The target was a DUF982 domain-containing protein from the Rhizobium/Agrobacterium group.

Target sequence: MSKSWKNPVLISIGEPPVETVIDSVQAASWAMIEDWPLDEGPALDKALHACTGVIEGKRKSEDARAAFVAAAEEAGILVRA

Starting antibody Fv, numbered sequentially along each chain: VH: QVQLVQSGAEVKKPGSSVKVSCKASGGTLFIHGVSWVRQAPGQGLEWMGWIFKFLGATNYAQKFQGRVIITADESSNTAYMELNSLKSEDTAVYYCAKARGSRLPDGPTIIIGAMRIWGQGTMVTVSS VL: DIVLTQTPLSLPVSLGDQASISCRSSQSSVDSNGNSLFHWYLQKPGQSPKLLIYKASKRYSGVPDRFSGSGSGTDFTLKISRVEAEDLGVYFCSQGDYSGNVTFGAGTKLELK

Predicted starting complex, target first:
């Protein structure tokens, strides 16, 4: 079960790119598995593991948010954290 | 570069089981989709099922429901396909493939997308 | 269940020819953005299949621009502007349905005359 983030993250993603509000671990996970610009990267790897940890009840939702912001910066798609 | 390396060829008797492994290098496997596709000699491609481990989602083709088990292990970065109750018509090359997800118009549902990276294939021969 | 019908099943060509392969689907399926859940693969002799075109018209990384895909709904076409020897093999179309099932077409063998 995904938990909503206090502060949603705005990214530009897709083809054509569309500004998309990401407000949960579930939404972040979908963005990374569907249209993410990179197939690999250290920040992407950390964000994916952080999201998995939240889904498994092992990590806090806001930790996954921080990792996701870093992954969006790595991919060059972060609009607003 | 992501690469998928599958286990070696196997010769099996009818009624037995086979478990094919698919190990990824150069990226993580189980937070993207892994699909399994087979090809009988001289035949086309036949989809068997897929897994998105971190979403807790699996889907099997109806033809294989009850005989196929698809799993993934994060610690070894390896996906597995087990096919039980083998018959001679199960003789085929078995491929794993890494795919992205495609979100459906209903909103939350995600299914397997295009199969972007393929393993080298594993020949499984079922004969007496 | 989706049924995919590829035509032709065999396509003899000379090198440098244009080639066109058709795939018709029994039903439409699209993702949340309206893109077709429809893809093209090439299997060269003795090799694994490789992705060429995804979501009907998008070339996968490293695919030469002589390959193009078009179509929507239930009718899809793959075109090769100038066939090269490395393009020979079997072309498969593929489509996902809303239950998450995947269907492949029977294949089109591109071969020399």
């Amino acid at each position: 079960m995904s938990k909503s983030w206090k502060n949603p993250v705005l990214i530009s993603i897709g083809e054509p790119p569309v500004e998309t509000v990401i407000d949960s671990v579930q939404a972040a996970s979908w963005a990374m598995i569907e249209d993410w610009p990179l197939d690999e990267g250290p920040a992407l790897d950390k964000a994916l593991h952080a999201c998995t940890g939240v889904i498994e009840g092992k990590r806090k939702s806001e930790d996954a948010r921080a990792a996701f912001v870093a992954a969006a910066e790595e991919a060059g798609i972060l609009v607003r954290a | 570069q992501v690469q998928l390396v599958q286990s070696g060829a196997e010769v099996k008797k009818p009624g037995s089981s086979v478990k094919v492994s698919c190990k990824a290098s150069g990226g993580t496997l189980f937070i993207h989709g892994v699909s399994w596709v087979r090809q009988a000699p001289g035949q086309g491609l036949e989809w068997m099922g897929w897994i998105f481990k971190f979403l807790g989602a699996t889907n099997y083709a109806q033809k294989f429901q009850g005989r196929v088990i698809i799993t993934a292990d994060e610690s070894s970065n390896t996906a597995y396909m087990e096919l039980n109750s083998l018959k001679s018509e199960d003789t085929a090359v078995y491929y794993c493939a890494k795919a992205r997800g495609s979100r459906l118009p209903d909103g939350p549902t995600i299914i397997i997308g295009a199969m972007r990276i393929w393993g080298q294939g594993t020949m499984v021969t079922v004969s007496s | 269940d989706i049924v995919l019908t590829q035509t032709p099943l065999s396509l003899p060509v000379s090198l440098g020819d244009q080639a066109s392969i058709s795939c018709r689907s029994s039903q439409s399926s699209v993702d949340s953005n309206g893109n077709s859940l429809f893809h093209w693969y090439l299997q060269k002799p003795g090799q694994s299949p490789k992705l060429l075109i995804y979501k009907a018209s998008k070339r996968y990384s490293g695919v030469p621009d002589r390959f193009s895909g078009s179509g929507s709904g239930t009718d899809f076409t793959l075109k090769i502007s100038r066939v090269e020897a490395e393009d020979l093999g079997v072309y498969f179309c593929s489509q996902g349905d809303y239950s998450g099932n995947v269907t492949f077409g029977a294949g089109t063998k591109l071969e020399l005359k």

Nothing was measured at the bench: all structures and binding outcomes here are computed predictions.

## Variant 1

Replacing F with Y at VH position 30 gave about the same predicted binding as the starting design, which stayed the running best. VH F30 had rested against target H49, whereas the tyrosine hydrogen-bonded to target T52, apparently an even trade.

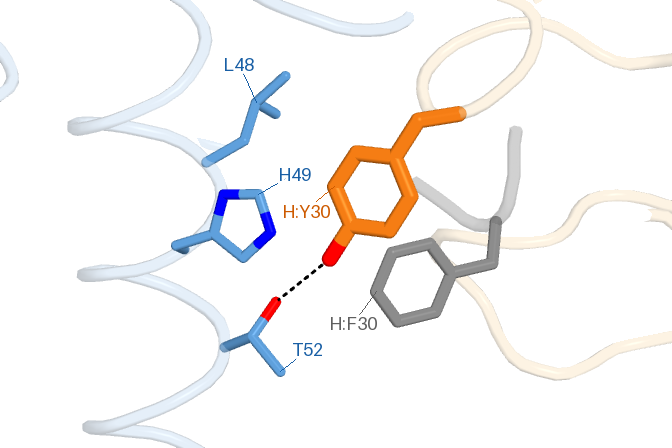
F to Y at VH position 30, with the old side chain gray, the new one orange and target L48, H49 and T52 blue. The close-ups each come from a single predicted structure, whose polar contacts are dashed; the description keeps to bonds found in a majority of the models.

## Variant 2

Per the model, three VH replacements, G to P at position 26, I to K at 31 and P to V at 108, probably impaired recognition. Positions 26 and 108 stayed marginal. VH K31 kept the contact with target L48 and added T52, but placing a charge against leucine may have been costly.

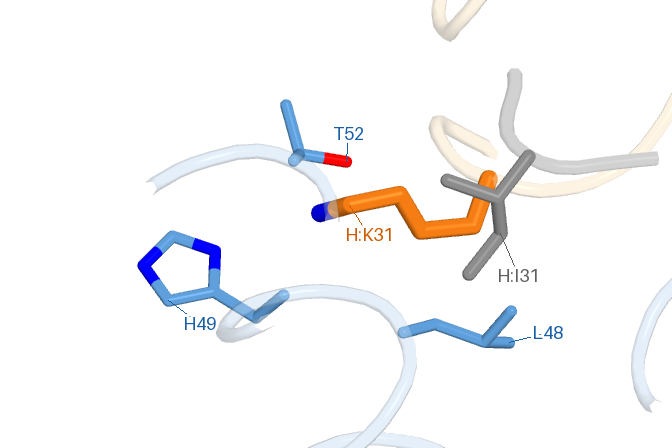
I to K at VH position 31, with target L48, H49 and T52.

## Variant 3

With K to L at VL position 58, the running best was roughly matched in predicted binding. Leucine still lay against target E15 but could not form lysine's salt bridge, suggesting that this charge pair contributed little.

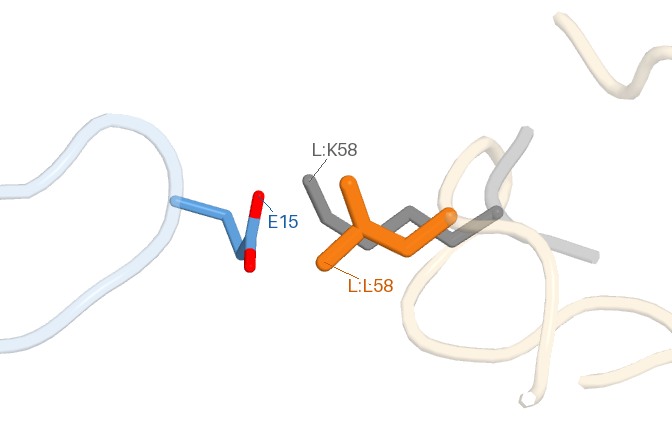
K to L at VL position 58, with target E15.

## Variant 4

The variant with G to D at position 26, K to N at 98 and R to N at 103, all in VH, was a weaker predicted binder than the running best. VH N103 still touched target W30 but lost arginine's salt bridge and backbone hydrogen bond to E34. Each replacement also made the binder more negative, probably a poor match for this acidic surface.

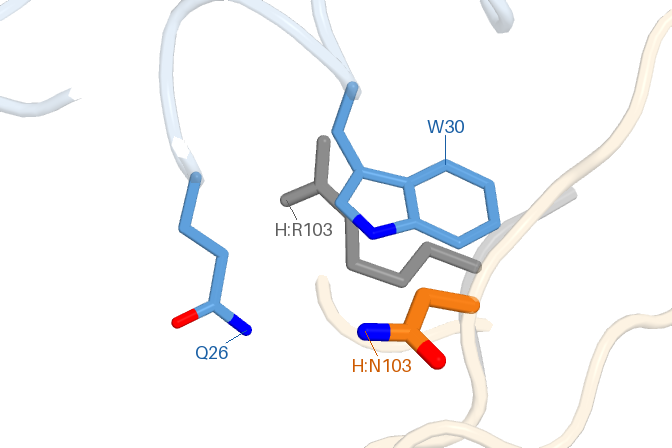
R to N at VH position 103, with target Q26 and W30 and the old binder overlaid on the new pose.

## Variant 5

In VH, I to T at position 31, H to R at 32 and M to L at 115 gave better predicted binding and became the running best. VH H32 had only grazed the target, but R32 hydrogen-bonded to the backbone of target M32, L38 and D39. Arginine's reach and multiple donors suit exposed carbonyls, making it the likeliest contributor, though it was not tested alone.

VH T31 stayed against target L48, and VH position 115 remained without a stable contact. Elsewhere, VH K98 gained a salt bridge to target E40.

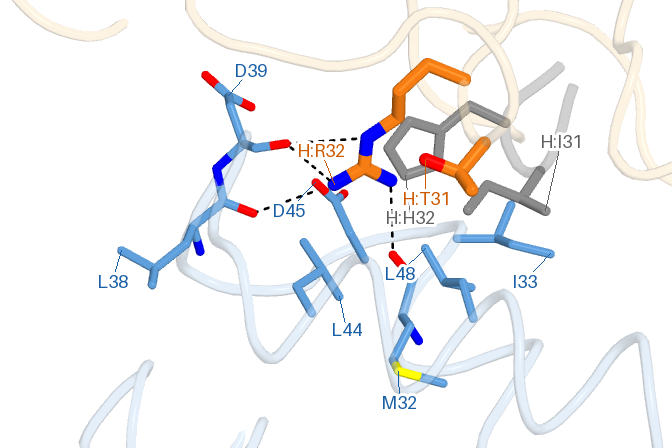
H to R at VH position 32 and I to T at 31, with target M32, L38, D39 and L48.

## Variant 6

According to the model, K to R at VL position 58 probably left recognition unchanged, so it was not kept. Lysine scarcely reached target E15 in the running best, while arginine formed salt bridges with E15 and D35. However, VH R103 lost its bridge to target E34, perhaps cancelling the gain.

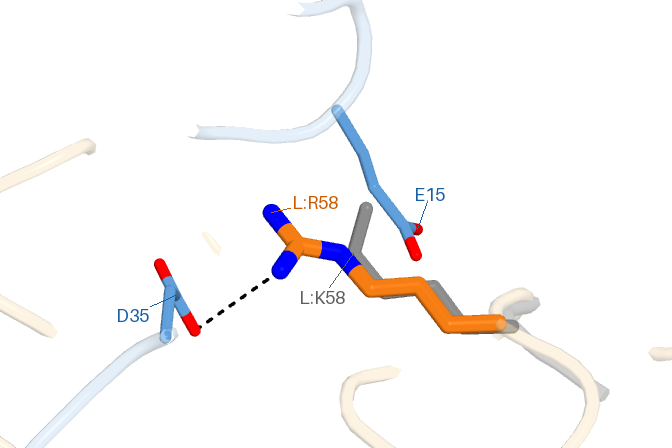
K to R at VL position 58, with target E15 and D35.

## Variant 7

Making R to F at VH position 100, R to T at VH 103 and Y to S at VL 60 left the running best far ahead in predicted binding. VH R100 had hydrogen-bonded to the backbone of target E34, W36 and L38 and paired with D39; phenylalanine merely leaned on D39. VH T103 hydrogen-bonded to target E34 but gave up the salt bridge and W30 contact. VL Y60 had been peripheral, so the lost arginines were the likelier cause.

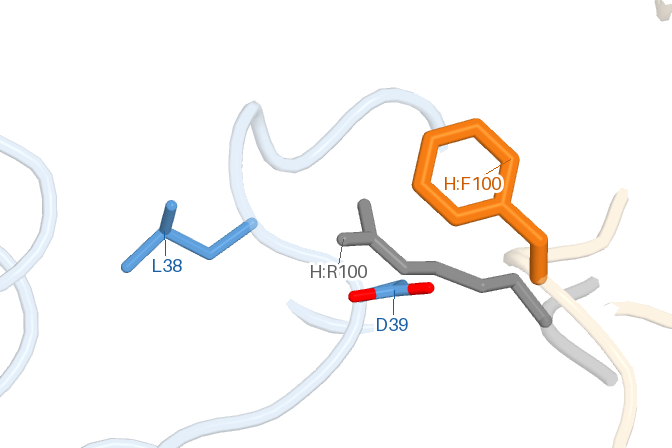
R to F at VH position 100, with target L38 and D39 and the old binder overlaid on the new pose.

## Variant 8

Set against the running best, the variant with F to L at VH position 30, T to N at VH 31 and S to M at VL 32 was predicted to bind more weakly. VH L30 lost the ring's contact with target H49, and VL M32 had no stable partner. VH N31 added a hydrogen bond to target D45, apparently too little compensation.

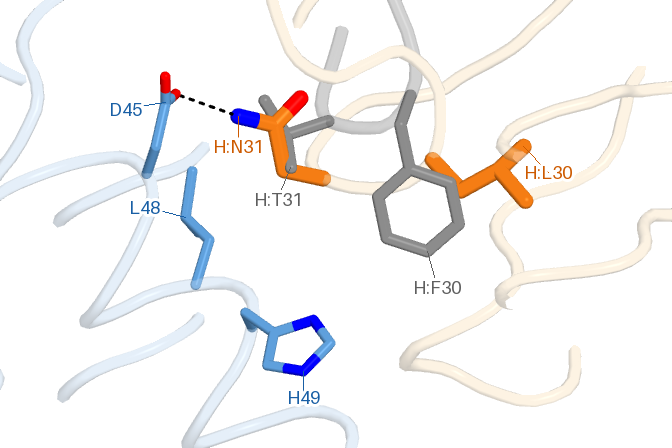
T to N at VH position 31 and F to L at 30, with target D45, L48 and H49.

## Variant 9

F to Y at VH position 30, A to G at VH 99 and N to K at VL 33 improved predicted binding, and all were carried into the running best. VL N33 had only brushed target D35, whereas lysine formed salt bridges with both E34 and D35.

The ring at VH position 30 shifted from target H49 to T52, and VH position 99 made no lasting contact either way. Since the tyrosine alone had been neutral earlier, the lysine was the most plausible source of the gain.

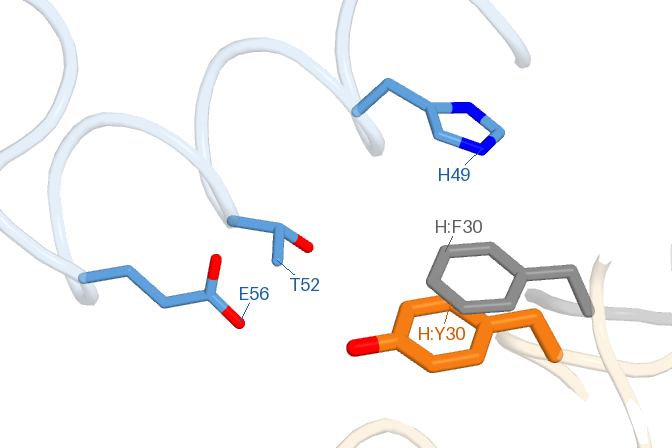
F to Y at VH position 30, with target H49, T52 and E56.

## Variant 10

Per the model, T to I at position 31, L to V at 55 and R to L at 116, all in VH, probably weakened recognition. VH I31 touched target L48 just as threonine had. The shorter VH V55 largely withdrew from target W30, and VH L116 lost the salt bridge to target D39. Either loss could have mattered.

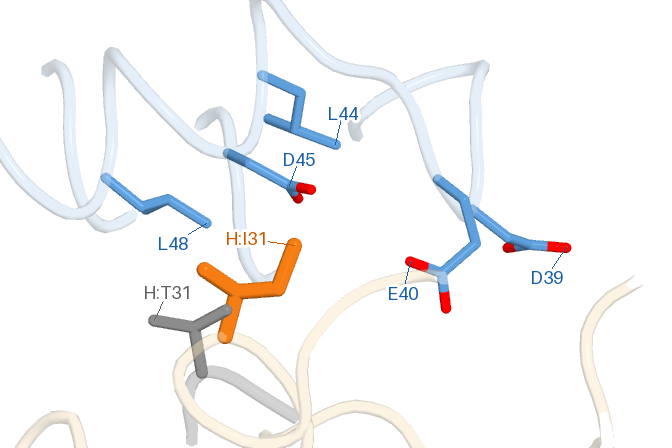
T to I at VH position 31, with target L44, D45 and L48.

## Variant 11

After Y to E at position 30, R to F at 100 and R to K at 116 in VH, the running best remained by far the better predicted binder. VH F100 lay against target E34, D35, W36 and D39, but a phenyl ring cannot supply arginine's hydrogen bonds or charge. VH K116 lost the bridge to target D39 despite staying positive, and VH E30 exchanged contact with target T52 for a hydrogen bond to H49.

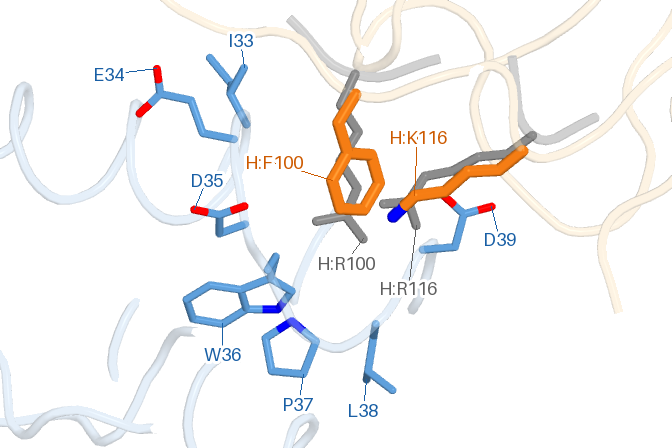
R to F at VH position 100 and R to K at 116, with target I33 through D39.

## Variant 12

The variant carrying G to W at VH position 101, R to I at VH 103 and Y to S at VL 54 was a much weaker predicted binder than the running best. VH W101 gained packing against target I33. VH I103 retained contact with target W30 and the backbone hydrogen bond to E34, but not the salt bridge, hinting that charge mattered there. VL S54 also lost tyrosine's hydrogen bond to target E15.

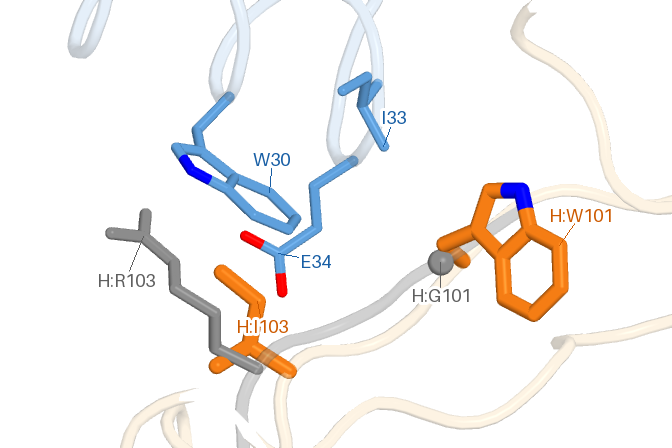
R to I at VH position 103 and G to W at 101, with target W30, I33 and E34.

## Variant 13

T to G at VH position 28, R to L at VH 100 and Y to F at VL 60 made predicted binding far worse. VH L100 touched target D35 in place of arginine's bonds to W36, L38 and D39, again suggesting that hydrophobic bulk could not satisfy this polar loop. VH G28 lost a backbone hydrogen bond to target E40, while VL F60 gave up only a glancing contact.

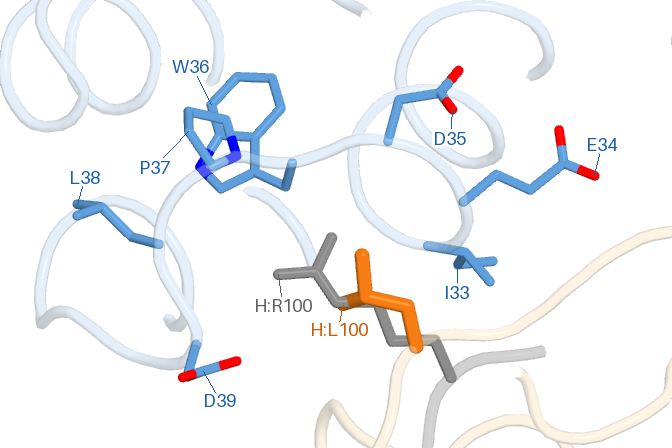
R to L at VH position 100, with target I33 through D39.

## Variant 14

In the model, G to L at VH position 101 probably enhanced recognition, and this variant became the running best. Its own contacts did not explain the gain, since both residues only skimmed target I33 and E34.

Elsewhere, VH T28 gained a hydrogen bond to target D45, VH Y30 reached target L48 and VH F54 reached target C51. Leucine allows less backbone freedom than glycine, so it may have steadied CDR-H3 and adjusted how the binder sat.

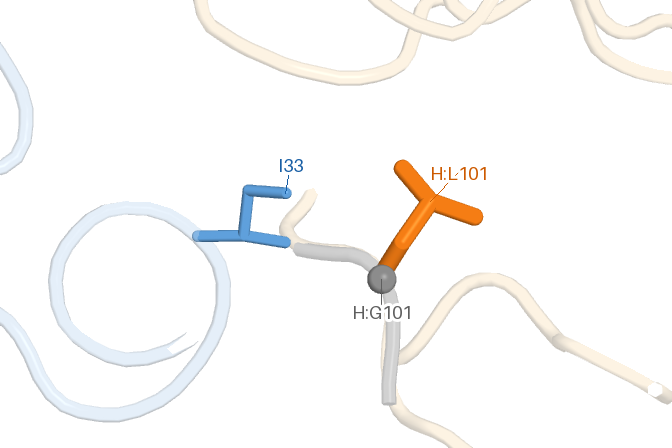
G to L at VH position 101, with target I33.

## Variant 15

With Y to R at position 30, T to D at 31 and L to I at 101 in VH, predicted binding fell far below the running best. VH R30 kept a hydrogen bond to target T52 but lost the ring's packing against L48 and H49. VH D31 put a negative charge against target L48 and near D45, probably unfavorably. VH I101 picked up contact with target W30, without rescuing the combination.

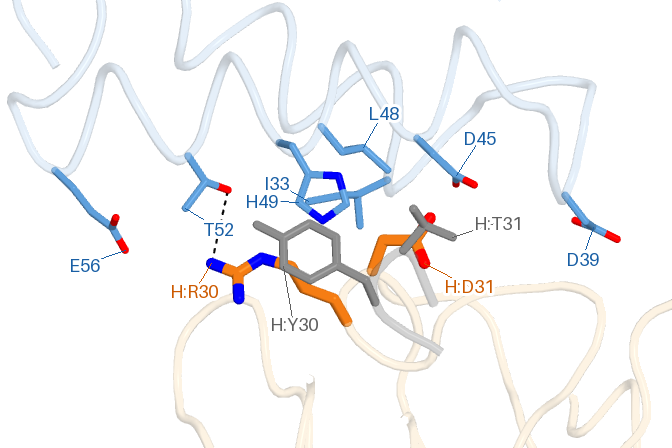
Y to R at VH position 30 and T to D at 31, with target D45, L48, H49 and T52.

## Variant 16

Compared with the running best, the VH variant with G to R at position 27, T to V at 28 and R to K at 32 was predicted to bind far more weakly. VH K32 still touched target D39 but lost arginine's hydrogen bonds to the backbone of M32, I33, L38 and D39. VH V28 lost threonine's bonds to target E40 and D45. These losses apparently outweighed the new bonds from VH R27 to target D45 and H49.

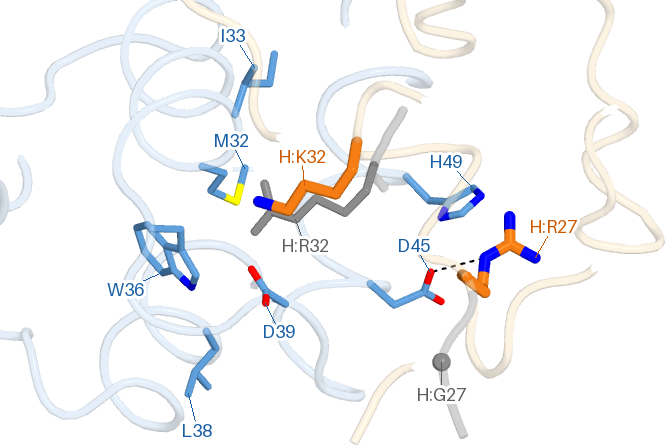
R to K at VH position 32 and G to R at 27, with target M32, I33, L38, D39, D45 and H49.

## Variant 17

In VH, F to V at position 52, L to H at 101 and R to H at 103 gave much poorer predicted binding. VH V52 no longer reached target I33, although VH H101 met both I33 and W30. VH H103 hydrogen-bonded to target E34 without a salt bridge, as expected of a mostly neutral side chain. The missing ring and charge may both have contributed.

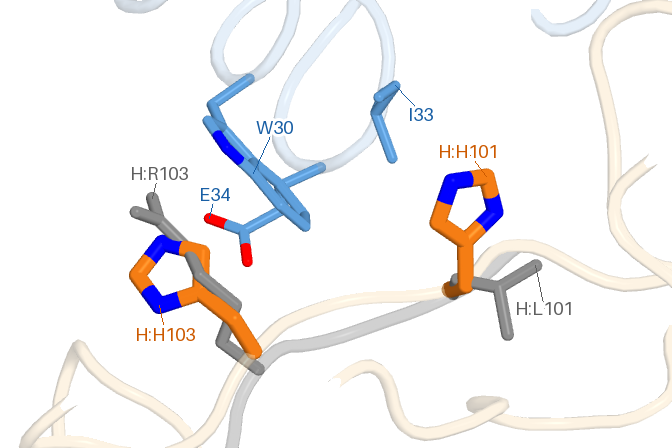
R to H at VH position 103 and L to H at 101, with target W30, I33 and E34.

## Variant 18

Per the model, Y to L at position 30, F to D at 52 and R to K at 103 in VH probably impaired recognition severely. The old residues had engaged target L48, H49, T52, I33, W30 and E34. The variant could not be placed reliably on the target, so its contacts offered no explanation.

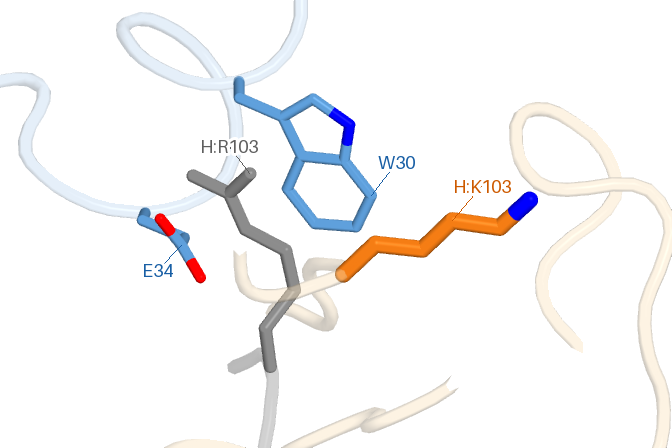
R to K at VH position 103, with target W30 and E34 and the variant overlaid on the earlier pose.

## What the predictions favored

Variant 14 was the overall best, with far better predicted binding than the start. It had acquired VH Y30, T31, R32, G99, L101 and L115, plus VL K33.

Final sequence: VH: QVQLVQSGAEVKKPGSSVKVSCKASGGTLYTRGVSWVRQAPGQGLEWMGWIFKFLGATNYAQKFQGRVIITADESSNTAYMELNSLKSEDTAVYYCAKGRLSRLPDGPTIIIGALRIWGQGTMVTVSS VL: DIVLTQTPLSLPVSLGDQASISCRSSQSSVDSKGNSLFHWYLQKPGQSPKLLIYKASKRYSGVPDRFSGSGSGTDFTLKISRVEAEDLGVYFCSQGDYSGNVTFGAGTKLELK

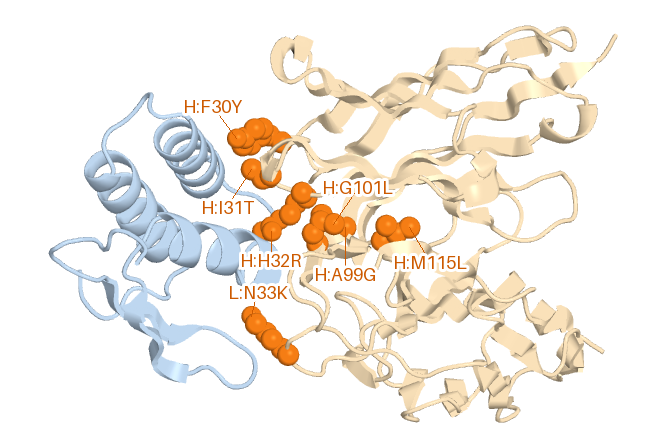
The final complex, with the target pale blue, the binder pale orange and side chains that differ from the start as orange spheres.

The predictions favored positive, hydrogen-bonding side chains facing the target's acidic stretch from E34 to E40. Arginines at VH positions 32 and 100 bonded to the target backbone, while VH K98, R100, R103 and R116 and VL K33 supplied salt bridges. Placement seemed to matter beyond net charge, since VL position 58 accepted either leucine or arginine.

Against the target's helices, the favored design used aromatic rings at VH positions 30, 52 and 54 to cover I33, L48 and H49, with VH L55 on W30. It had a small neutral residue at VH position 31, and leucine was preferred to glycine at VH 101, the only gain isolated to one replacement.

The things to avoid were inferred from combined replacements: removing the interface arginines, even for lysine, putting a charge at VH position 31, and giving up the rings at VH positions 30 and 52.